Mutating a nanobody against the Synechococcus UPF0145 protein SynWH7803_1684

Target sequence: MLITTTPTIEGRKILHYRGLVTGETIIGANIFRDILASITDVIGGRSKAYEDALMTARDNAIEEMKNRATLMQANAIVGVDLDYEVFGEGGMMMVSVSGTAVLLEGGTGVPLA

Starting nanobody, numbered sequentially along the chain: QVQLQESGGGLVQAGGSLRLSCTVSGRTSSTDLLGWFRQAAGKGREFVAAMFVGGDITYHTDSVKGRFTISKDSAKNTMYLQMNSLKPEDTAVYYCAHIRIFPSESDPEKLFNWGQGTQVTVSS

In silico complex, binder last:
């Protein structure tokens, strides 16, 4: 499953539009507290512990979106967007991804007539 | 670009109190964190307290829980750290921090932005 933030992939035509797909991950207050407490070294405005936690949440949300696109018989997701929302009085953060599931030319998907 | 300016540090006797202030200027998101870290001489920076820009739930490290309270005044773009029952081991430079989920286009490599720091010294 190929994903991109662009609306198209150069050199590969969109054969079919399968529809909207999404994925979500929620990070709770107790996990966020542990992440903050583990930060002991920030170099150049970065922290590996903080970045790894965010990457894991994004990867989980992206994987869920890819699974949904596969069920729609897509081989790619275009126009992917990431969004973050704090809720539950700041005790939770939701990582959301969305995109348009498509069938691209020259992929592993089955073209439709 | 976010800019941070701390104030309120100083010398205080053990058992005393101080309130630190951090004025935040520039664009923030409700999903950003504002917080306090501290650095004692010869040590790295350690987490003290934080909260989301868009929320009221606070996070405190265990060593300050019950003694320090983070708060914010969104109308004044100011974050506070109320420090009570101060101990000599609380002596450090205290840094206000702004923490992003993603780097901004104006600062694409930085997730952590710091103020200049304010010295807190607790005498026995």
């Amino acid at each position: 499953m190929l994903i991109t933030t662009t609306p198209t992939i150069e050199g590969r035509k969109i054969l079919h539009y399968r529809g909207l797909v999404t994925g979500e991950t929620i990070i709770g207050a107790n996990i966020f507290r542990d992440i903050l407490a583990s930060i002991t070294d920030v170099i150049g405005g970065r922290s590996k512990a903080y970045e790894d936690a965010l990457m894991t949440a994004r990867d989980n949300a992206i994987e869920e979106m890819k699974n949904r696109a596969t069920l729609m018989q897509a081989n790619a997701i275009v126009g992917v967007d990431l969004d973050y929302e704090v809720f539950g009085e700041g005790g939770m953060m939701m990582v959301s991804v969305s995109g348009t599931a498509v069938l691209l030319e020259g992929g592993t998907g089955v073209p439709l007539a | 670009q976010v800019q941070l300016q701390e104030s309120g540090g100083g010398l205080v006797q053990a058992g005393g109190s101080l309130r630190l202030s951090c004025t935040v200027s520039g664009r923030t998101s409700s999903t950003d964190l504002l917080g306090w870290f501290r650095q004692a001489a010869g040590k790295g920076r350690e987490f003290v307290a934080a909260m989301f820009v868009g929320g009221d739930i606070t996070y405190h490290t265990d060593s300050v829980k019950g003694r320090f309270t983070i708060s914010k005044d969104s109308a004044k773009n100011t974050m506070y750290l109320q420090m009570n029952s101060l101990k000599p081991e609380d002596t450090a430079v205290y840094y206000c921090a702004h923490i992003r989920i993603f780097p901004s286009e104006s600062d694409p490599e930085k997730l952590f932005n710091w103020g200049q720091g304010t010295q807190v010294t607790v005498s026995s």

All structures and changes in binding described here come from computation, not measurement.

The first trial is E109R in CDR3, where the nanobody's Glu109 forms a salt bridge with the target's Arg46. The mutation is predicted to weaken binding and is dropped. No reliable binding mode emerges, but replacing an attraction with two neighboring positive charges is a plausible cause.

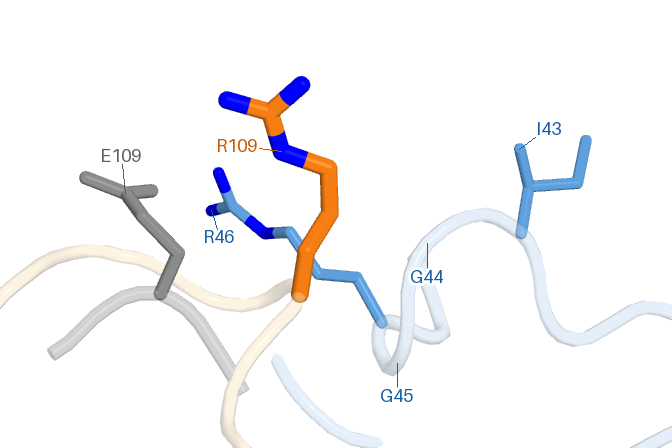
E109R overlaid on the earlier pose near target Gly45 and Arg46, with the old side chain gray, the new one orange and target residues blue. In every panel, a dashed line is a polar contact in that particular model; the discussion ignores those that don't recur across predictions.

Next comes F52Y in CDR2, whose Phe52 rests against the target's Phe32, Val86 and Gly90. It scores far below the baseline, and the complex cannot be modelled with confidence. This largely nonpolar site may offer the added hydroxyl neither room nor a partner.

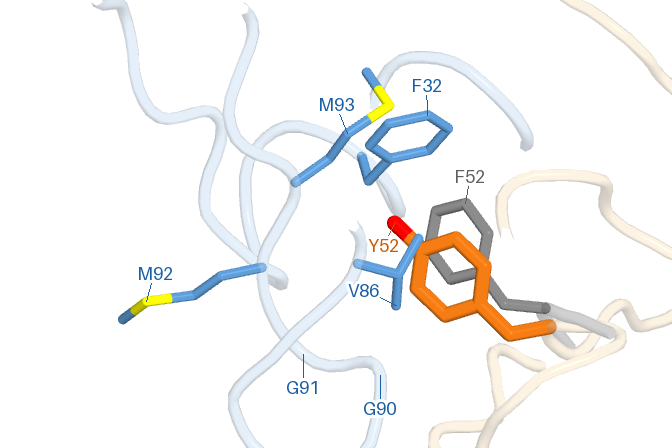
F52Y overlaid on the earlier pose beside target Phe32, Val86 and Gly90.

I57Y changes a CDR2 residue that lies along the target's Glu89, Gly90 and Gly91 and makes a backbone hydrogen bond to Glu89. It is predicted to improve binding greatly and becomes the baseline. Tyr57 gives up Glu89 but reaches Ala29, and its flat ring probably suits the backbone exposed at the glycines. Elsewhere, nanobody Phe52 gains target Met93, and framework Asp62 forms a salt bridge with target Arg33.

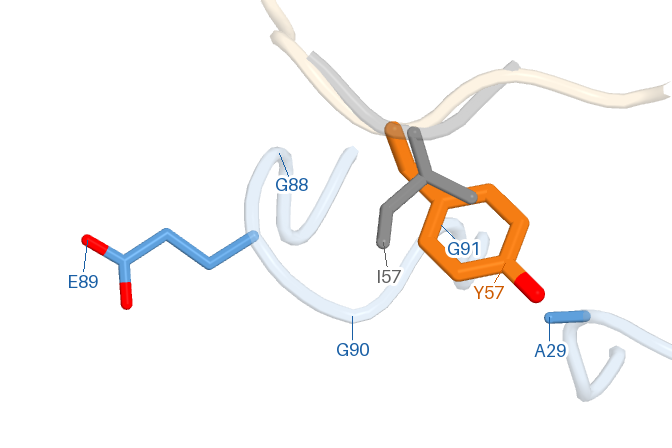
I57Y beside target Ala29, Glu89, Gly90 and Gly91.

In D56L/Y57F/I101L/E109D, Asp56 has no stable contact to lose, Tyr57 covers target Ala29 and the glycines, Ile101 in CDR3 meets target Leu54, Tyr84 and Met93, and Glu109 now only grazes the Arg46 loop. The variant ranks better, and all four mutations are carried forward. Leu56 lies against target Glu89, and both it and Phe57 hydrogen-bond to that residue's backbone. Leu101 loses Leu54, and Asp109 stays peripheral. Closer pairing of CDR2 with the target loop may explain the gain, though this trial cannot separate the mutations.

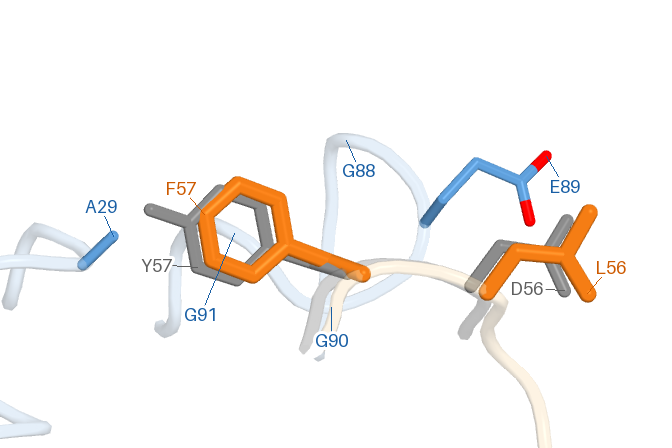
Y57F and D56L along target Ala29 and the Gly88 to Gly91 segment.

F52Y is then tried on this baseline, where Phe52 touches target Met93 as well as Phe32, Val86 and Gly90. It is again expected to hurt badly. No dependable placement is found, consistent with a site that disfavors the hydroxyl in either background.

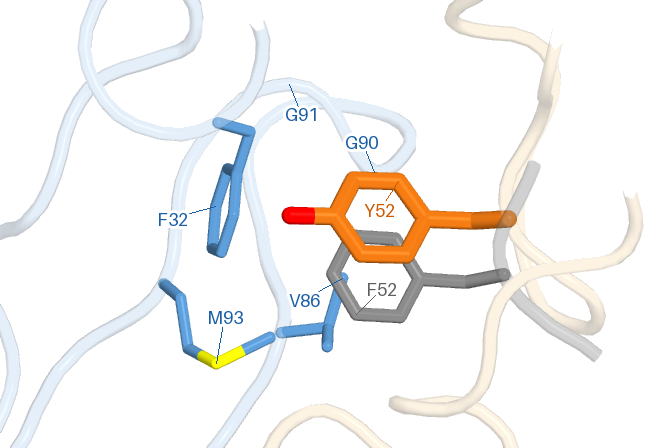
F52Y among target Phe32, Val86, Gly90 and Met93.

L101F/F102Y/D109N/F112Y is confined to CDR3. Leu101 and Phe102 share target Tyr84, Asp109 brushes Arg46, and Phe112 nestles among target Ile39, Val42, Gly45 to Ser47 and Tyr50. The combination ranks much worse and yields no trustworthy complex. Extra bulk and hydroxyls at nonpolar contacts could be responsible, but no single mutation can be blamed.

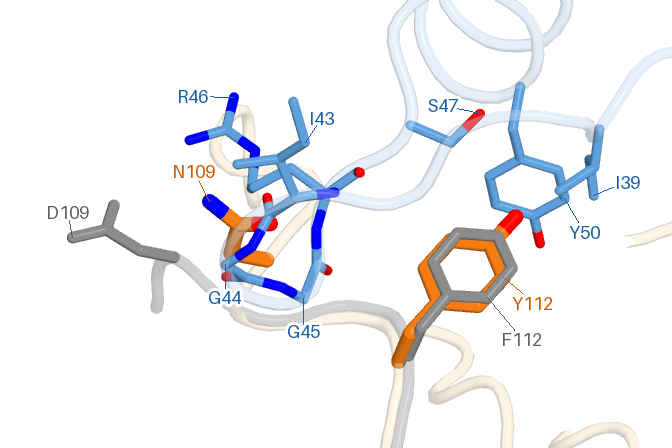
F112Y and D109N overlaid on the earlier pose near target Ile39, Arg46 and Tyr50.

G54S/G55Y/L101H/L111R alters two CDR2 glycines that skim target Glu89, along with Leu101, against Tyr84 and Met93, and Leu111, which contacts target Tyr50 and Glu51 and hydrogen-bonds to the Gly45 backbone. Binding is predicted to weaken sharply. With no credible structure to inspect, I can only suspect the polar replacements for the leucines, or lost flexibility in CDR2.

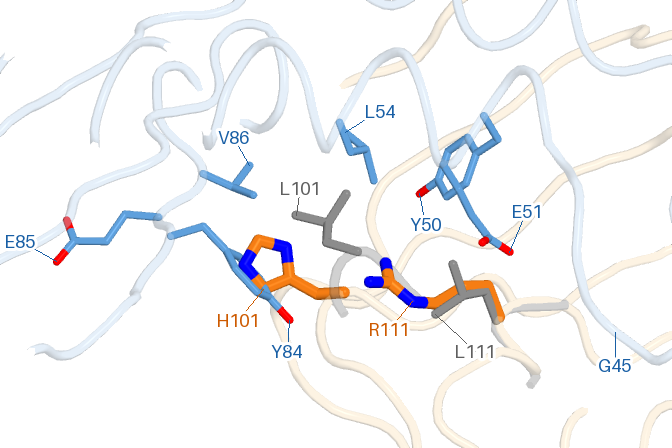
L101H and L111R overlaid on the earlier pose near target Tyr50, Glu51 and Tyr84.

The next trial is L33I/D109S/K110L/F112V. Leu33 in CDR1 touches target Phe32, Asp109 is marginal, Lys110 leans on target Gly45, and Phe112 fills the site beside it. This scores below the baseline. The nanobody shifts, Ile33 moves to target Leu36, and Val112 retains only Ile39. Leu110 takes over much of the phenylalanine's role, including its backbone bond to Gly45, but other CDR3 contacts with Tyr50 and Tyr84 disappear, so the compensation looks incomplete.

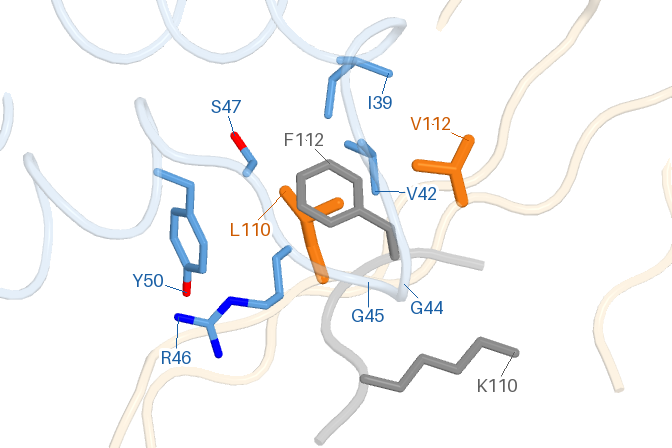
F112V and K110L near target Ile39, Val42, Gly45 and Tyr50.

L56D/F57G/D109E/L111E replaces the CDR2 pair bonded to target Glu89, the peripheral Asp109, and Leu111 on target Tyr50 and Glu51. The set is predicted to impair binding severely. Asp56 and Gly57 largely let go of the target, and Glu109 makes no lasting contact. Glu111 gains a salt bridge with Arg46, but loses the Gly45 bond and sits near the like-charged Glu51. The new ion pair apparently cannot repay these losses.

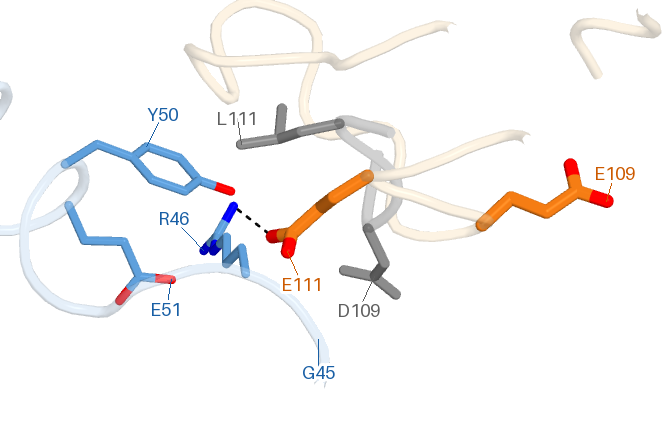
L111E and D109E near target Gly45, Arg46, Tyr50 and Glu51.

T31V/L101V/L111D/F112I changes Thr31 in CDR1, which touches target Val86, and the CDR3 residues that cover Tyr84, Met93 and the Gly45 to Glu51 stretch. It ranks far worse. In a shifted pose, Val31 adds target Tyr84 and Met93 while Val101 leaves them, and Asp111 pairs with Arg46. Both backbone bonds to Gly45 vanish, suggesting that the smaller side chains no longer seat CDR3 in the same way.

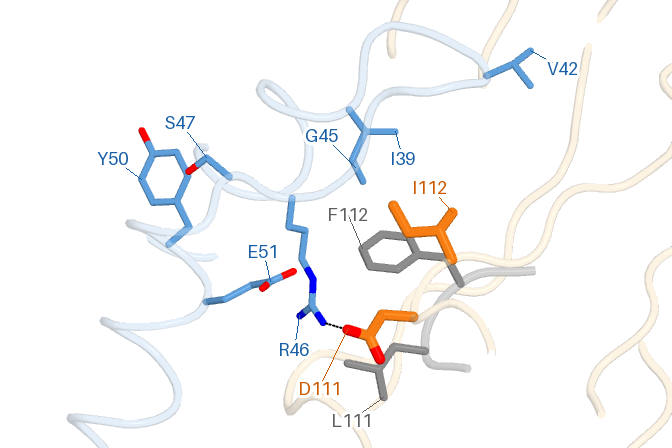
F112I and L111D near target Ile39, Gly45, Arg46 and Tyr50.

F57I alone restores the starting residue in place of the ring over target Ala29, Gly90 and Gly91. The result scores well below the baseline, a large drop. Ile57 keeps the Glu89 backbone bond but misses Ala29 and Gly91. Together with I57Y, this argues that the ring's reach and flat shape matter more than hydrophobicity alone.

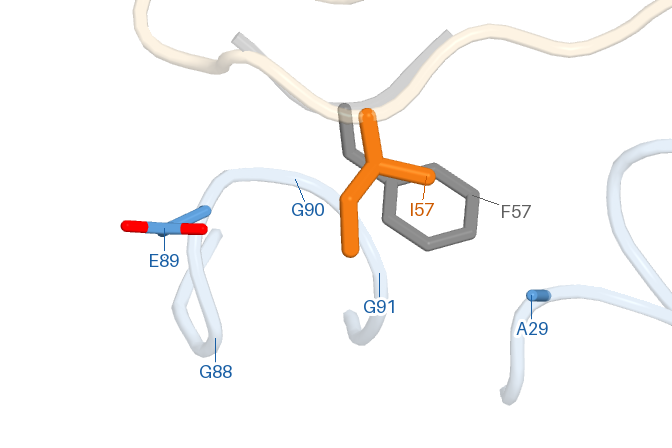
F57I beside target Ala29, Glu89, Gly90 and Gly91.

F52W/F57I/F102L/D109N swaps the phenylalanines on target Phe32 and Val86, on Ala29 and on Tyr84, plus the aspartate near Arg46. It is expected to hurt considerably. Trp52 hydrogen-bonds to the target's Gly90 backbone but loses Met93, while nanobody Tyr59 loses its own bond to Gly90. Ile57 again misses Ala29. Since F57I is costly by itself, the tryptophan's share is uncertain.

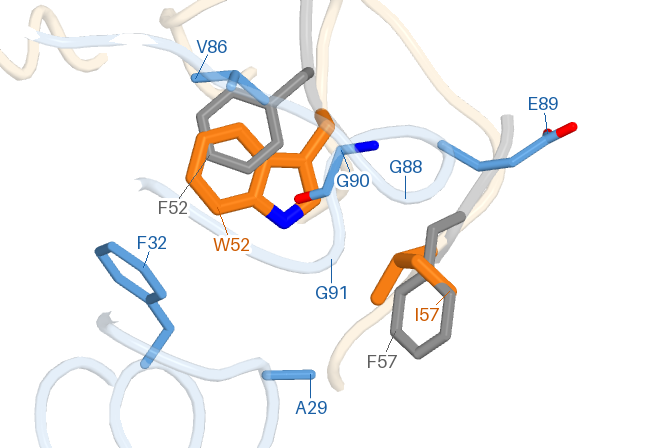
F57I and F52W near target Ala29, Phe32, Val86 and Gly90.

L101W enlarges the CDR3 side chain that sits on target Tyr84 and Met93. It ranks worse. Trp101 keeps Met93 and reaches Phe32, Tyr50 and Leu54, but leaves Tyr84. The broader contacts do not explain the decline, though the indole may fit awkwardly where leucine and isoleucine are accommodated.

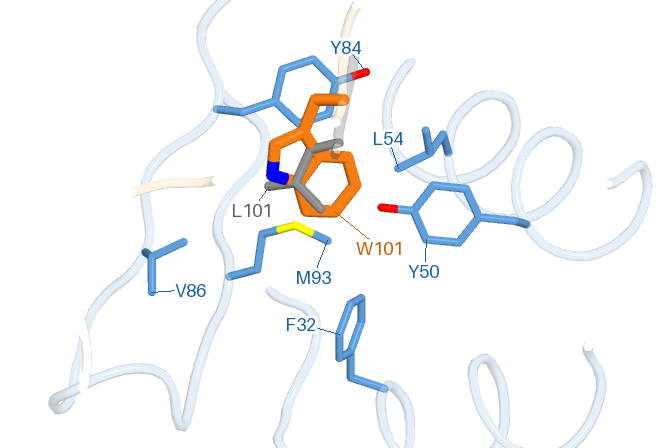
L101W among target Phe32, Tyr50, Leu54, Tyr84 and Met93.

In F57Y/F102L/D109E/L111E, the outgoing residues touch, respectively, target Ala29 and the Glu89 loop, Tyr84, the edge of Arg46, and Gly45, Tyr50 and Glu51. The variant is predicted to weaken binding. Tyr57 keeps its ring contacts without the Glu89 bond, and Leu102 still meets Tyr84. Glu111 again trades the leucine's contacts for Arg46, close to Glu51. The milder loss than with the earlier L111E combination may reflect the retained Leu56 and aromatic residue at 57.

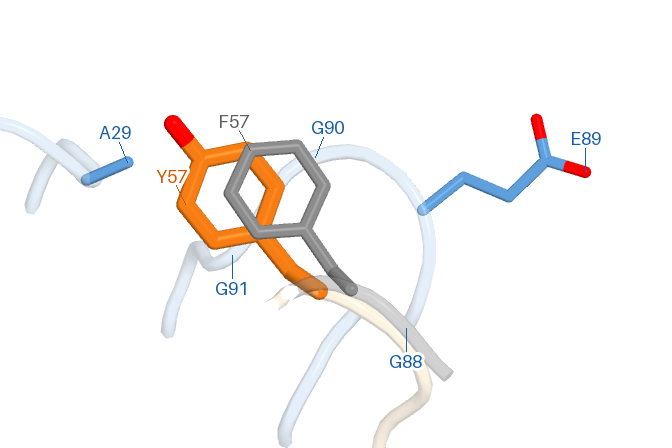
F57Y beside target Ala29 and the Gly88 to Gly91 segment.

T31R/F57I/K110Y/F112Q changes Thr31 on target Val86, Phe57 on Ala29 and the glycines, and Lys110 and Phe112 on the Gly45 loop. It scores far below the baseline. The nanobody moves, and Arg31 hydrogen-bonds to the target's Tyr84 backbone, but Tyr110 and Gln112 hardly engage and Leu111 loses its Gly45 bond. Loosening of CDR3 probably compounds the cost of F57I.

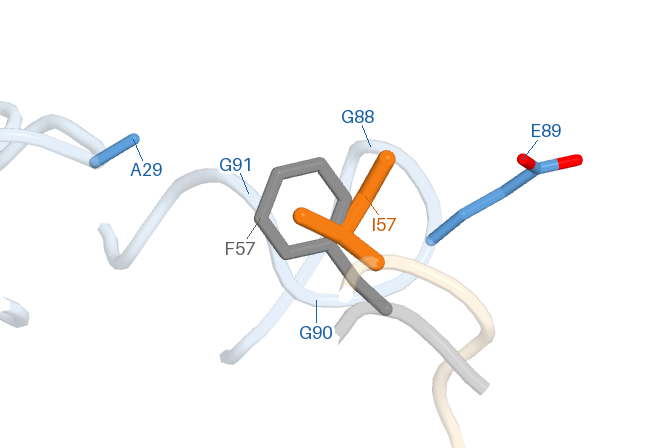
F57I near target Ala29, Glu89 and Gly90.

L56D returns aspartate to the position where leucine lies against target Glu89 and bonds to its backbone. It is predicted to impair binding markedly. Asp56 keeps the hydrogen bond but loses the packing, and nanobody Tyr59 loses its bond to target Gly90. A carboxylate beside Glu89 is probably unfavorable, which suggests that D56L contributed to the earlier gain.

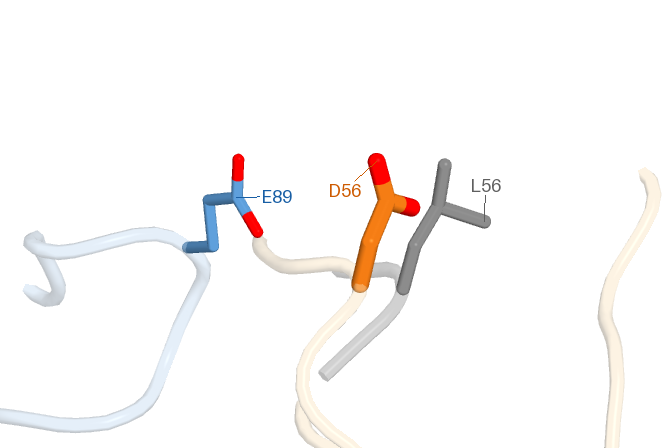
L56D next to target Glu89.

The best design is therefore the fourth trial's, differing from the start by D56L/I57F/I101L/E109D. It ranks far better than the starting nanobody, and its modelled interface is moderately confident.

Final sequence: QVQLQESGGGLVQAGGSLRLSCTVSGRTSSTDLLGWFRQAAGKGREFVAAMFVGGLFTYHTDSVKGRFTISKDSAKNTMYLQMNSLKPEDTAVYYCAHIRLFPSESDPDKLFNWGQGTQVTVSS

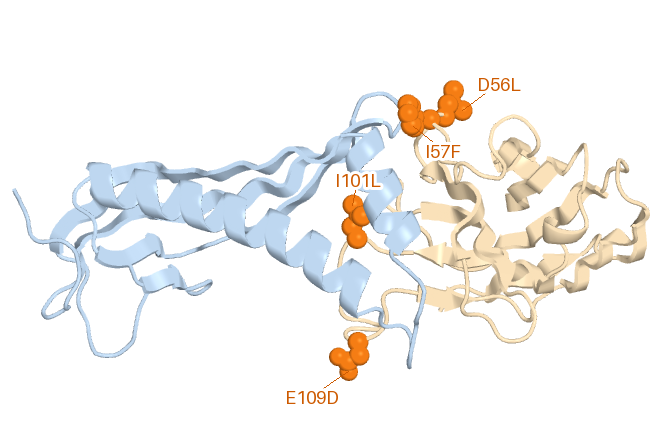
The final complex, with the target pale blue, the nanobody pale orange and side chains that differ from the start as orange spheres.

For this target, the predictions most clearly favor a CDR2 that pairs with the Glu89 loop. The nanobody does best with leucine rather than aspartate at 56, an aromatic ring at 57 spanning target Ala29, Gly90 and Gly91, and phenylalanine rather than tyrosine at 52. Nanobody Tyr59, Phe47, Phe37 and Trp114 cover the target from Ala29 to Val42, although none was varied.

In CDR3, the predictions favor a medium aliphatic side chain at 101 against target Tyr84 and Met93. They also support keeping Leu111 and Phe112 on target Tyr50 with their backbone bonds to Gly45, though these positions changed only in combinations. They disfavor tryptophan at 101, arginine at 109 near target Arg46, and trading nonpolar packing and backbone hydrogen bonds for a new salt bridge.